User: The target is an ImmA/IrrE family metallo-endopeptidase from Bacillus.

Target sequence: MLLNEFKTNNVYTICEQLNISVLTHPLGNVNGFLQYYREQDVYLIHVNNELEEKDFTIAHELGHYFLHKTLNTFRISNCSSALEDKLEHQADIFATELLLTDEIINAYPQIQSWSLEQAATFYKLPVAAIQYKYSQMQLLSKKRTENRSNNYFNLAF

Starting minibinder: MIISFEEFLKNFNKKDKEELVKMFSEIFKKVSKFGGLSKEEFDEAMDNLLEALEEDENSDIHVYRK

Co-folded model of the target and the binder:
Amino acid sequence: MLLNEFKTNNVYTICEQLNISVLTHPLGNVNGFLQYYREQDVYLIHVNNELEEKDFTIAHELGHYFLHKTLNTFRISNCSSALEDKLEHQADIFATELLLTDEIINAYPQIQSWSLEQAATFYKLPVAAIQYKYSQMQLLSKKRTENRSNNYFNLAF
Amino acid sequence: MIISFEEFLKNFNKKDKEELVKMFSEIFKKVSKFGGLSKEEFDEAMDNLLEALEEDENSDIHVYRK
Repeated sequence: MLLNEFKTNNVYTICEQLNISVLTHPLGNVNGFLQYYREQDVYLIHVNNELEEKDFTIAHELGHYFLHKTLNTFRISNCSSALEDKLEHQADIFATELLLTDEIINAYPQIQSWSLEQAATFYKLPVAAIQYKYSQMQLLSKKRTENRSNNYFNLAF
Repeated sequence: MIISFEEFLKNFNKKDKEELVKMFSEIFKKVSKFGGLSKEEFDEAMDNLLEALEEDENSDIHVYRK
């Protein structure tokens, strides 16, 4: 059994340093969401307690905290599907770069020859996050992939 | 298995505020390049980070006396 073989940023520690509480609940089909709790003037990240891997969801919501905090006044609930997709994509990029740095990828060259699905299992991240990261680092030319879907970036909700 | 807040902090390395600023700045640059942040959106993300770090510094660590 291999324990955590790579060092990544700890999203729970980061949230604590930022005074953001992380709470886990049954959320049905929702992976997680960010809430401004007005009564105590704090931000809360809510995560589905049935998720096997919570770190990406937490990191994704943390992305909304930094990138989209002030956009609440721009009527995101009434926005077009294209705008919503852009904002979710930005949060997925944020989560991926927080949890899977260039240094981590370069530390495991043996993983770079694996399929995207095998790499996703190793890194405990969505396949689409691995696909993004390898594309960003120009590593995809050597990948074998069975699944070319990129919808995984929209799993935070 | 519940641990105290102080024990939680001992189990994880705290990052220097300088290191957090550098780390998140690089992440925001990636989001800008690949996710399409405007300069204004990038600057707002940096402001949100700096505000959050400032509040943490002021809130809990310096309660010597009231």

Expert: All structures and binding changes discussed here are a computational model's predictions, not experimental observations.

User: The first mutant carries I27L and N48Q. Binder Ile27 rests against target Phe94, Glu97 and Leu98, while Asn48 hydrogen-bonds to the backbone of target Phe66 and touches Lys69. What happens?

Expert: It is predicted to bind far worse, so the starting design remains the incumbent. No reliable pose emerges. The longer glutamine may misplace the hydrogen bond, but either replacement could be responsible.

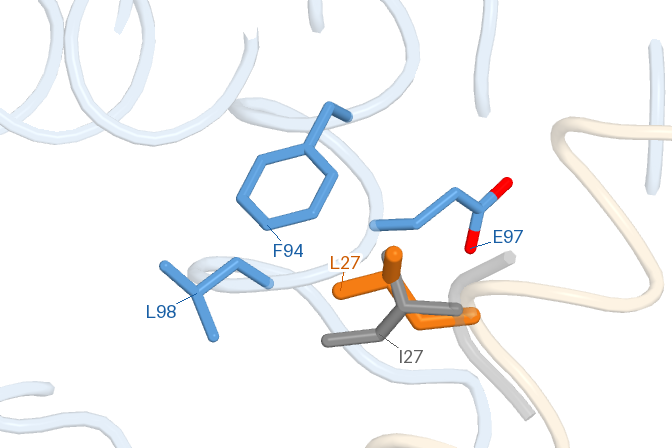
I27L beside target Phe94, Glu97 and Leu98, with the old side chain gray, the new one orange and target residues blue. Each close-up shows one of several predicted models, with close polar atoms joined by dashes; only those that persist from model to model count as bonds in the text.

User: What about F28W with L37M? Binder Phe28 lies on target Phe66, Leu67 and Phe94, and Leu37, in a loop, also meets Leu67.

Expert: Predicted affinity falls sharply. Tryptophan keeps the same partners, but methionine only grazes target Leu67 and Gln90. The binder shifts, and its Asn48 loses hold of target Phe66. Extra bulk at 28 may push it aside, though the replacements cannot be separated.

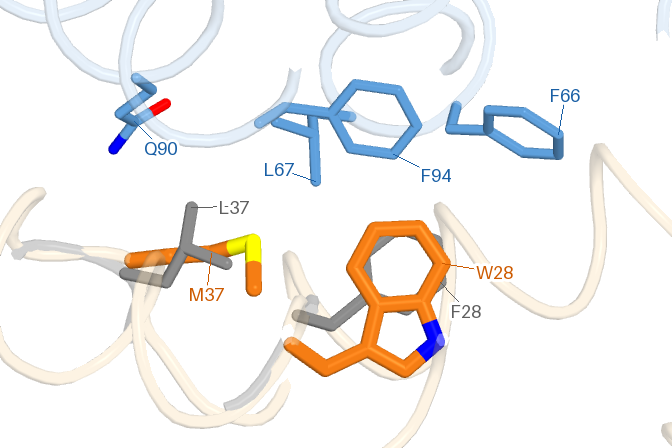
F28W and L37M with target Phe66, Leu67, Gln90 and Phe94.

User: And D56A? That aspartate, in the binder's third helix, just brushes target Gln17.

Expert: This mutant is predicted to bind better and becomes the incumbent. Ala56 settles against target Leu18, and binder Ser59 gains a hydrogen bond to target Asn19. A small nonpolar group probably suits the leucine better than a carboxylate, which prefers water.

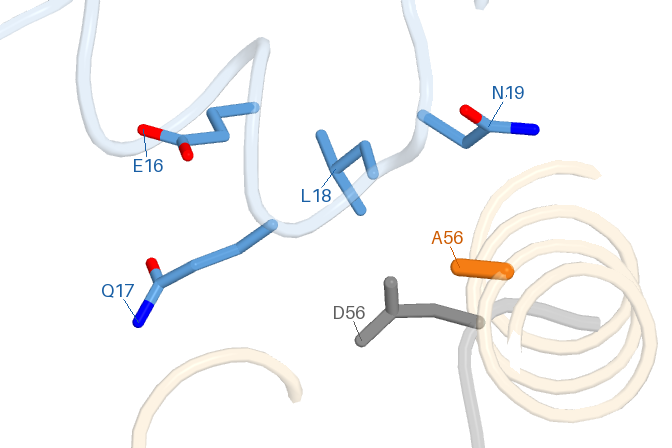
D56A near target Glu16, Gln17, Leu18 and Asn19.

User: With Ala56 in place, how do F34W and L49D fare? Binder Phe34 contacts target Tyr132 and Gln136, and Leu49 contacts target Phe66.

Expert: They are expected to reduce affinity greatly. The binder docks differently: Trp34 keeps those partners and adds a backbone hydrogen bond to target His89, while Asp49 leaves Phe66 and hardly reaches target Arg75. Putting charge on a hydrophobic contact is a plausible cause, although tryptophan may contribute.

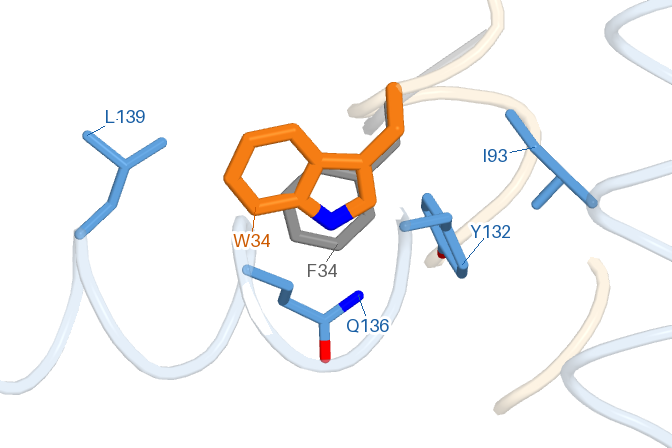
F34W among target Ile93, Tyr132, Gln136 and Leu139.

User: Next come M23Q and E44Q. Binder Met23 leans on target Leu98, and Glu44 lightly touches target Phe66 and Thr70.

Expert: The mutant is far inferior by the score. In a shifted pose, Gln23 meets target Tyr37, Gln44 has no lasting partner, and binder contacts with target Ile14, Leu18 and Tyr65 disappear. Polar glutamine may be a poor neighbor for Leu98, but neither replacement appears alone.

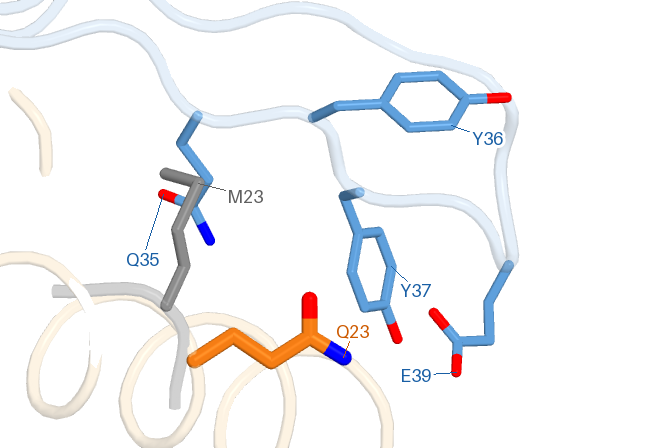
M23Q with target Gln35, Tyr36, Tyr37 and Glu39, the old binder overlaid on the new pose.

User: Suppose F28H joins N48D, altering the binder's ring on target Phe66, Leu67 and Phe94 and its hydrogen bond to the Phe66 backbone.

Expert: Predicted affinity drops steeply, and the model cannot place the binder with confidence. Histidine brings polarity to a hydrophobic patch, and aspartate lacks asparagine's ability to donate a hydrogen bond. Either could matter.

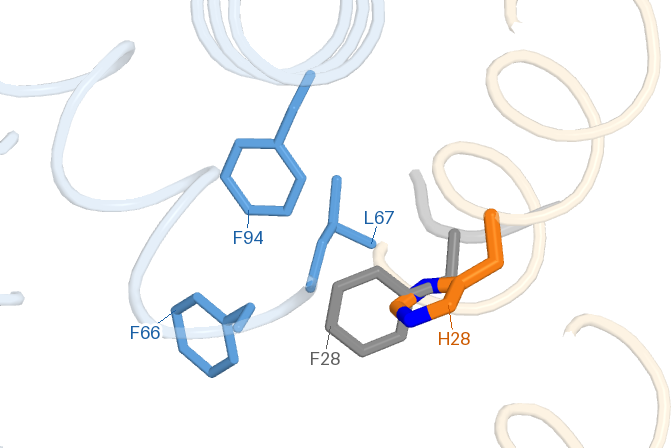
F28H beside target Phe66, Leu67 and Phe94.

User: What does F28I alone do at that same patch?

Expert: Predicted affinity is about unchanged, and the incumbent stays. Isoleucine only skims target Leu67 and Phe94, while binder Ala45 takes over from Leu37 against Leu67. An aromatic ring seems dispensable here, perhaps because neighbors compensate.

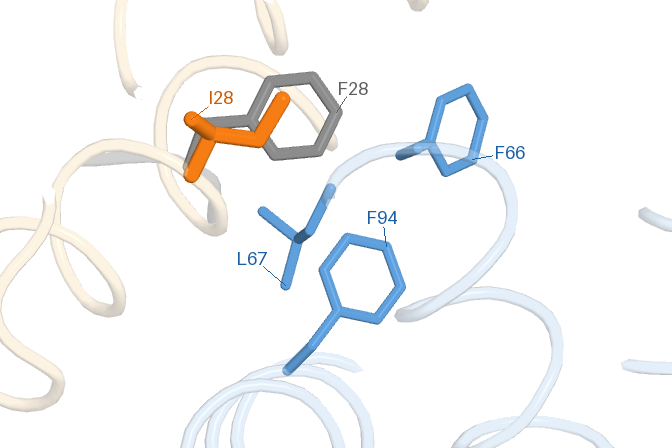
F28I with target Phe66, Leu67 and Phe94.

User: How about L49N and S59R? Binder Leu49 sits on target Phe66, and Ser59 hydrogen-bonds to target Asn19.

Expert: This pair is predicted to bind much worse. The binder adopts another pose, with Asn49 hydrogen-bonding to the backbone of target Leu71 and Asn72, and Arg59 finding no stable contact. Both mutants with a polar residue at 49 dock differently, suggesting that leucine helps anchor the helix, though each has a second replacement.

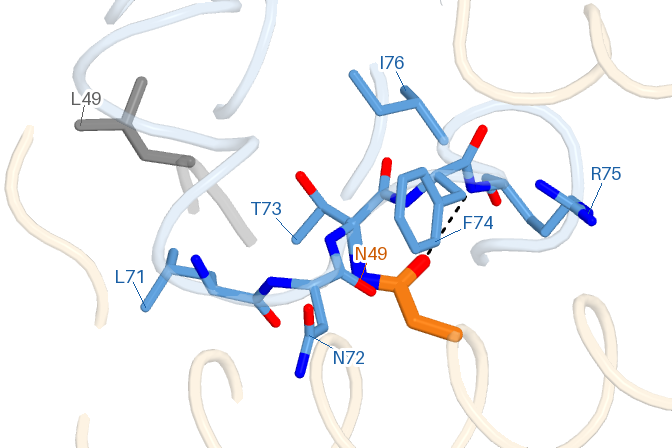
L49N near target Leu71 through Ile76, with the old binder superimposed on the new pose.

User: I27A trims the side chain facing target Phe94, Glu97 and Leu98. What follows?

Expert: The score is about level, so it is not kept. Alanine still reaches Phe94 and Glu97, and binder Phe24 picks up Leu98, which may offset the smaller size. Contacts with target Tyr65 and Asn19 lapse.

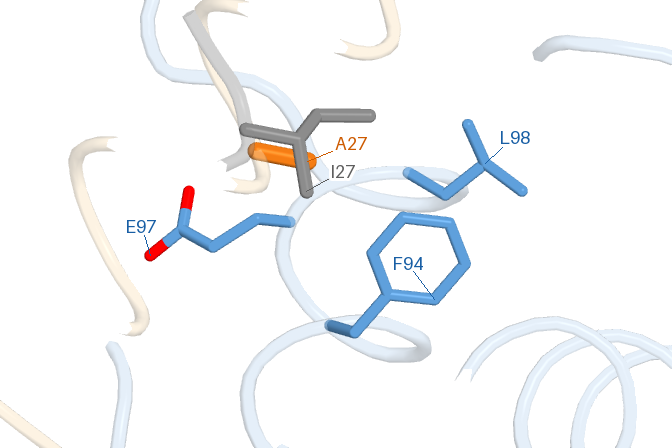
I27A against target Phe94, Glu97 and Leu98.

User: Consider F28M with F34I, replacing the binder's rings on the target's Phe66 patch and on its Tyr132 and Gln136.

Expert: A large loss of affinity is predicted. Both new residues retain the old partners, and Ile34 adds target Ile93, although contacts with target Ile14 and Asn19 go. The contacts do not readily explain so large a drop. Since position 28 tolerates isoleucine, suspicion leans toward 34, without proof.

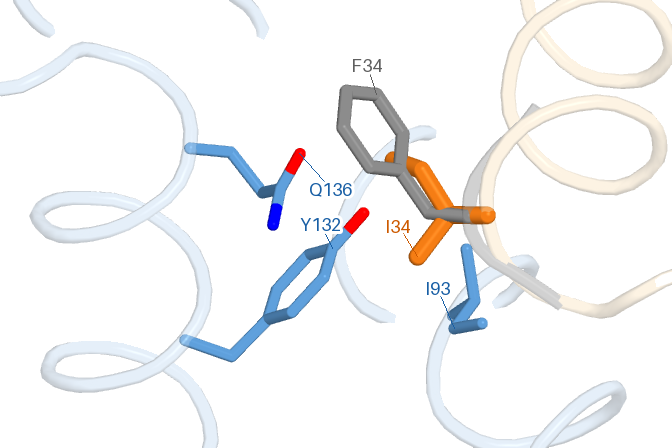
F34I with target Ile93, Tyr132 and Gln136.

User: What of G35L and A56L? The backbone of binder Gly35 hydrogen-bonds to target Gln90, and Ala56 touches target Leu18.

Expert: Together they are far inferior by the score, with no dependable pose. Glycine ends the second helix, where leucine might crowd the target or hinder the turn. The larger residue at 56 could also contribute.

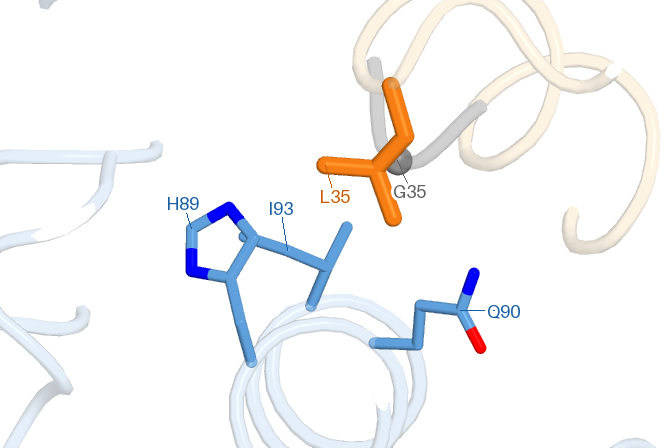
G35L near target His89, Gln90 and Ile93.

User: F24Y adds a hydroxyl to the binder ring nestled among target Ile14, Leu18, Phe66 and Phe94. How does it do?

Expert: It is expected to reduce affinity. Tyrosine keeps only the two phenylalanines, and binder Leu53 and Ala56 also lose target Leu18, despite a new hydrogen bond from binder Lys30 to target Gln136. This hydrophobic pocket probably accommodates a hydroxyl poorly.

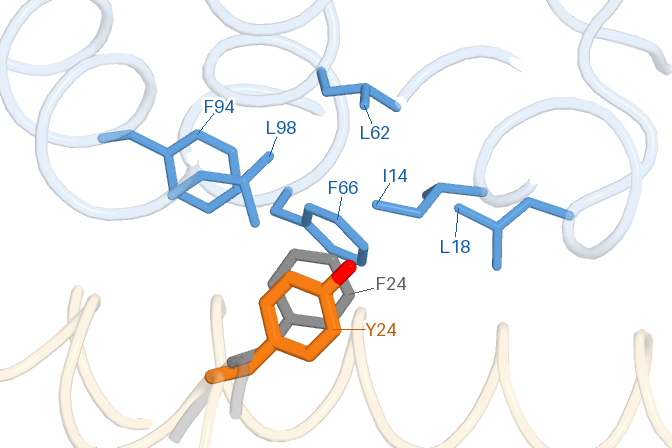
F24Y among target Ile14, Leu18, Leu62, Phe66, Phe94 and Leu98.

User: Now take K30M and F34L. Binder Lys30 forms salt bridges with target Glu97 and Asp102, close to the like-charged Lys133, and Phe34 lies on target Tyr132 and Gln136.

Expert: The mutant is predicted to bind far worse and has no trustworthy pose. Methionine removes any repulsion from Lys133 but forfeits both salt bridges, and leucine lacks the flat ring. Their shares of the loss are unknown.

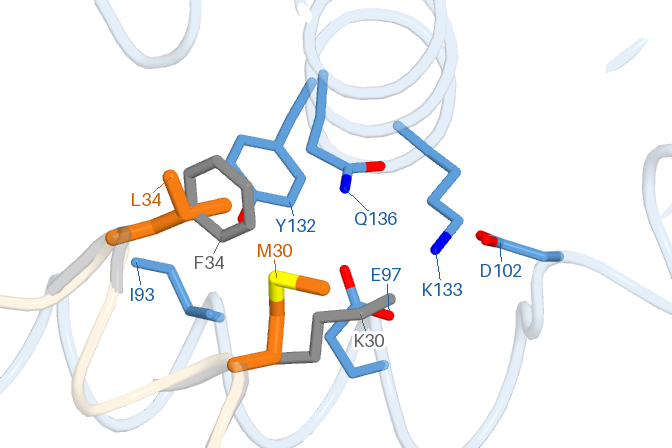
K30M and F34L with target Ile93, Glu97, Asp102, Tyr132, Lys133 and Gln136.

User: And A45S with A56G? Binder Ala45 grazes target Phe66 and Leu67, while Ala56 rests on target Leu18.

Expert: Predicted affinity falls a long way. The pose shifts, with Ser45 making the same faint contacts and Gly56 leaving Leu18 to skim target Gln17 and Asn19. Both replacements favor a helix less than alanine does, which may loosen the third helix.

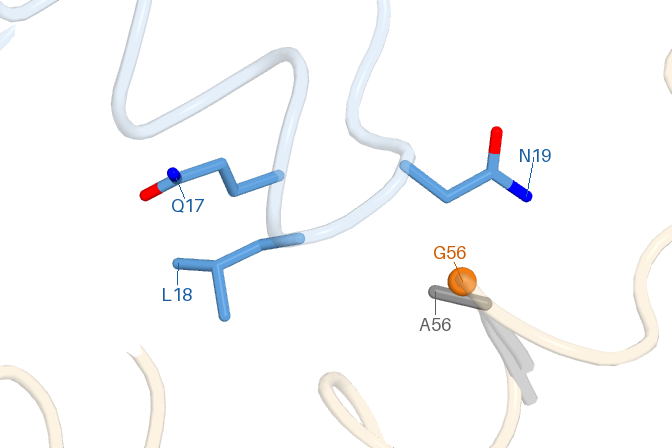
A56G beside target Gln17, Leu18 and Asn19.

User: What about V31A? This binder valine touches target Leu67, Gln90, Ile93 and Phe94.

Expert: It is predicted to bind about as well, and the incumbent stands. Alanine keeps only light contact with Leu67 and Ile93. Binder Lys15 gains a backbone hydrogen bond to target Gln17, while Ala56 and Ser59 lose their partners. The contacts do not clearly account for this tolerance.

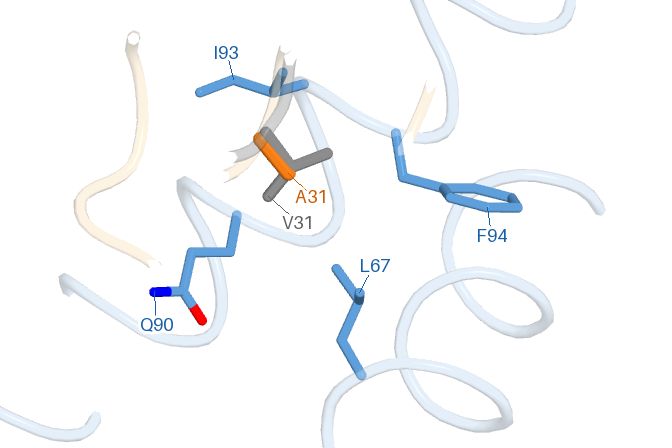
V31A with target Leu67, Gln90, Ile93 and Phe94.

User: Suppose F24Y, in the pocket at target Ile14, Leu18, Phe66 and Phe94, is paired with A56I, which also faces Leu18.

Expert: The mutant is inferior by the score. Ile56 contacts target Gln17 and Leu18, but Tyr24 again loses Ile14 and Leu18. The result resembles F24Y alone, so the hydroxyl is the likelier cause, and isoleucine offers no evident rescue.

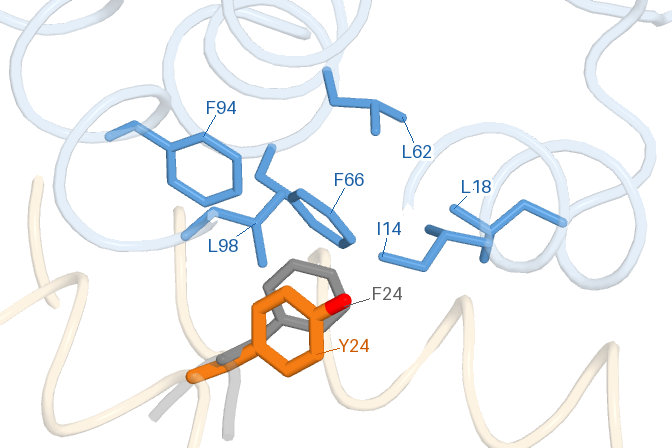
F24Y surrounded by target Ile14, Leu18, Leu62, Phe66, Phe94 and Leu98.

User: How do E26Y and E55K fare? Neither binder glutamate has a consistent contact with the target.

Expert: They are expected to enhance affinity, and this mutant, still carrying Ala56, becomes the incumbent. Tyr26 lies against target Asp102 and hydrogen-bonds to it, while Lys55 forms a salt bridge with target Asp41. Binder Lys10, Lys14 and Lys15 also engage target Glu16, Gln17 and Asn9, respectively, although the bond to Asn19 goes. Exchanging negative charges for groups that complement aspartates probably helps, but neither replacement can take sole credit.

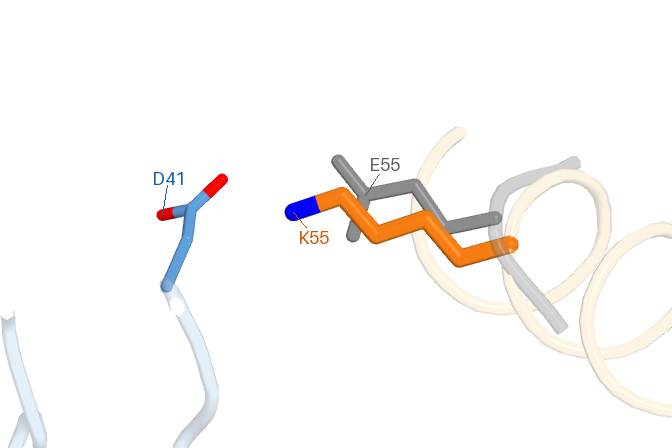
E55K with target Asp41.

User: On that incumbent, what does F34N do? Binder Phe34 now touches target Tyr132, Gln136 and Leu140.

Expert: Predicted affinity falls. Asparagine hydrogen-bonds to Tyr132 and Gln136, and through its backbone to target His89, but loses Leu140. The new contacts of binder Lys10, Lys14 and Lys15 vanish too. Hydrogen bonds apparently do not make up for the ring's broad nonpolar surface.

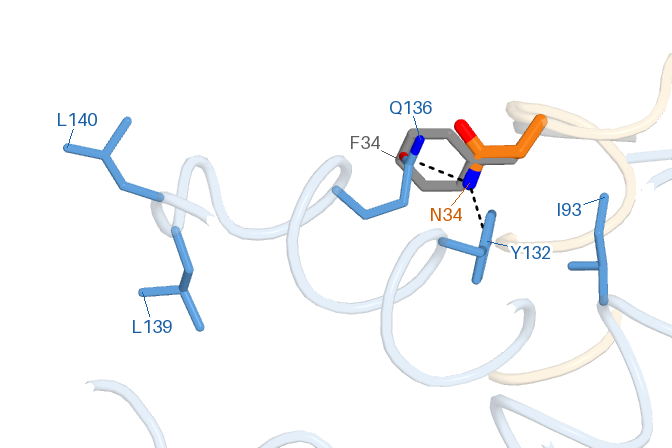
F34N among target Ile93, Tyr132, Gln136, Leu139 and Leu140.

User: And V63R? Binder Val63, near the end of the third helix, has no regular partner on the target.

Expert: Predicted affinity holds roughly steady, and the replacement is not adopted. Arginine finds no partner either, so this position probably lies outside the interface.

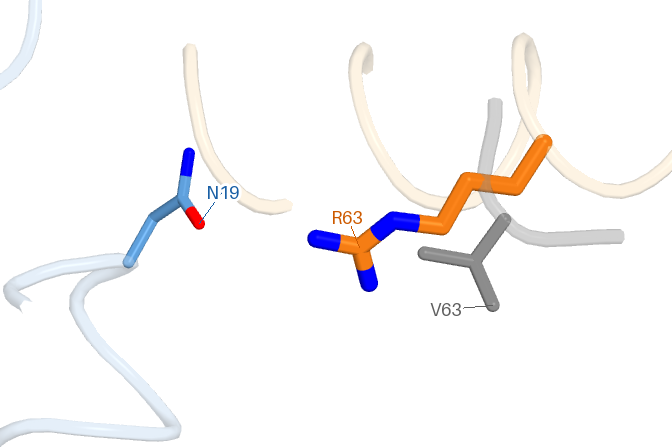
V63R with target Asn19.

User: Which design is best overall, and what does this target want?

Expert: The best carries D56A, E26Y and E55K. It is predicted to bind far better than the start, with a confidently modelled interface.

Final sequence: MIISFEEFLKNFNKKDKEELVKMFSYIFKKVSKFGGLSKEEFDEAMDNLLEALEKAENSDIHVYRK

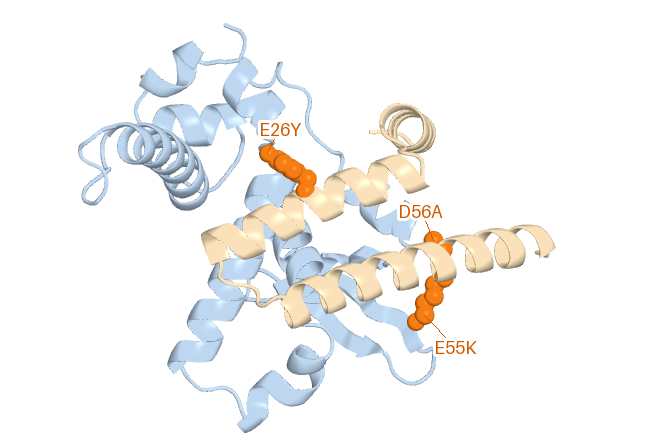
The final complex, with the target pale blue, the binder pale orange and side chains differing from the start as orange spheres.

The predictions favor a hydrophobic core on the binder's second and third helices. Phenylalanine suits position 24, in the pocket of target Ile14, Leu18, Phe66 and Phe94, and position 34, against target Tyr132, Gln136 and Leu140. Binder positions 27, 28 and 31 each tolerate a smaller nonpolar residue, and alanine at 56 suits target Leu18.

Around that core, they favor partners for the target's acids: binder Tyr26 and Lys30 at Asp102, Lys30 also at Glu97, and Lys55 at Asp41. Binder Met23, Lys30, Gly35, Asn48 and Leu49 look worth keeping, though the evidence comes only from paired replacements.

The clearest things to avoid in the binder are tyrosine at 24, asparagine at 34 and aspartate at 56. Polar residues at 49, tryptophan or histidine at 28, and glycine at 56 are also suspect. Extra hydrogen bonds do not ensure better predicted binding when they cost hydrophobic contact.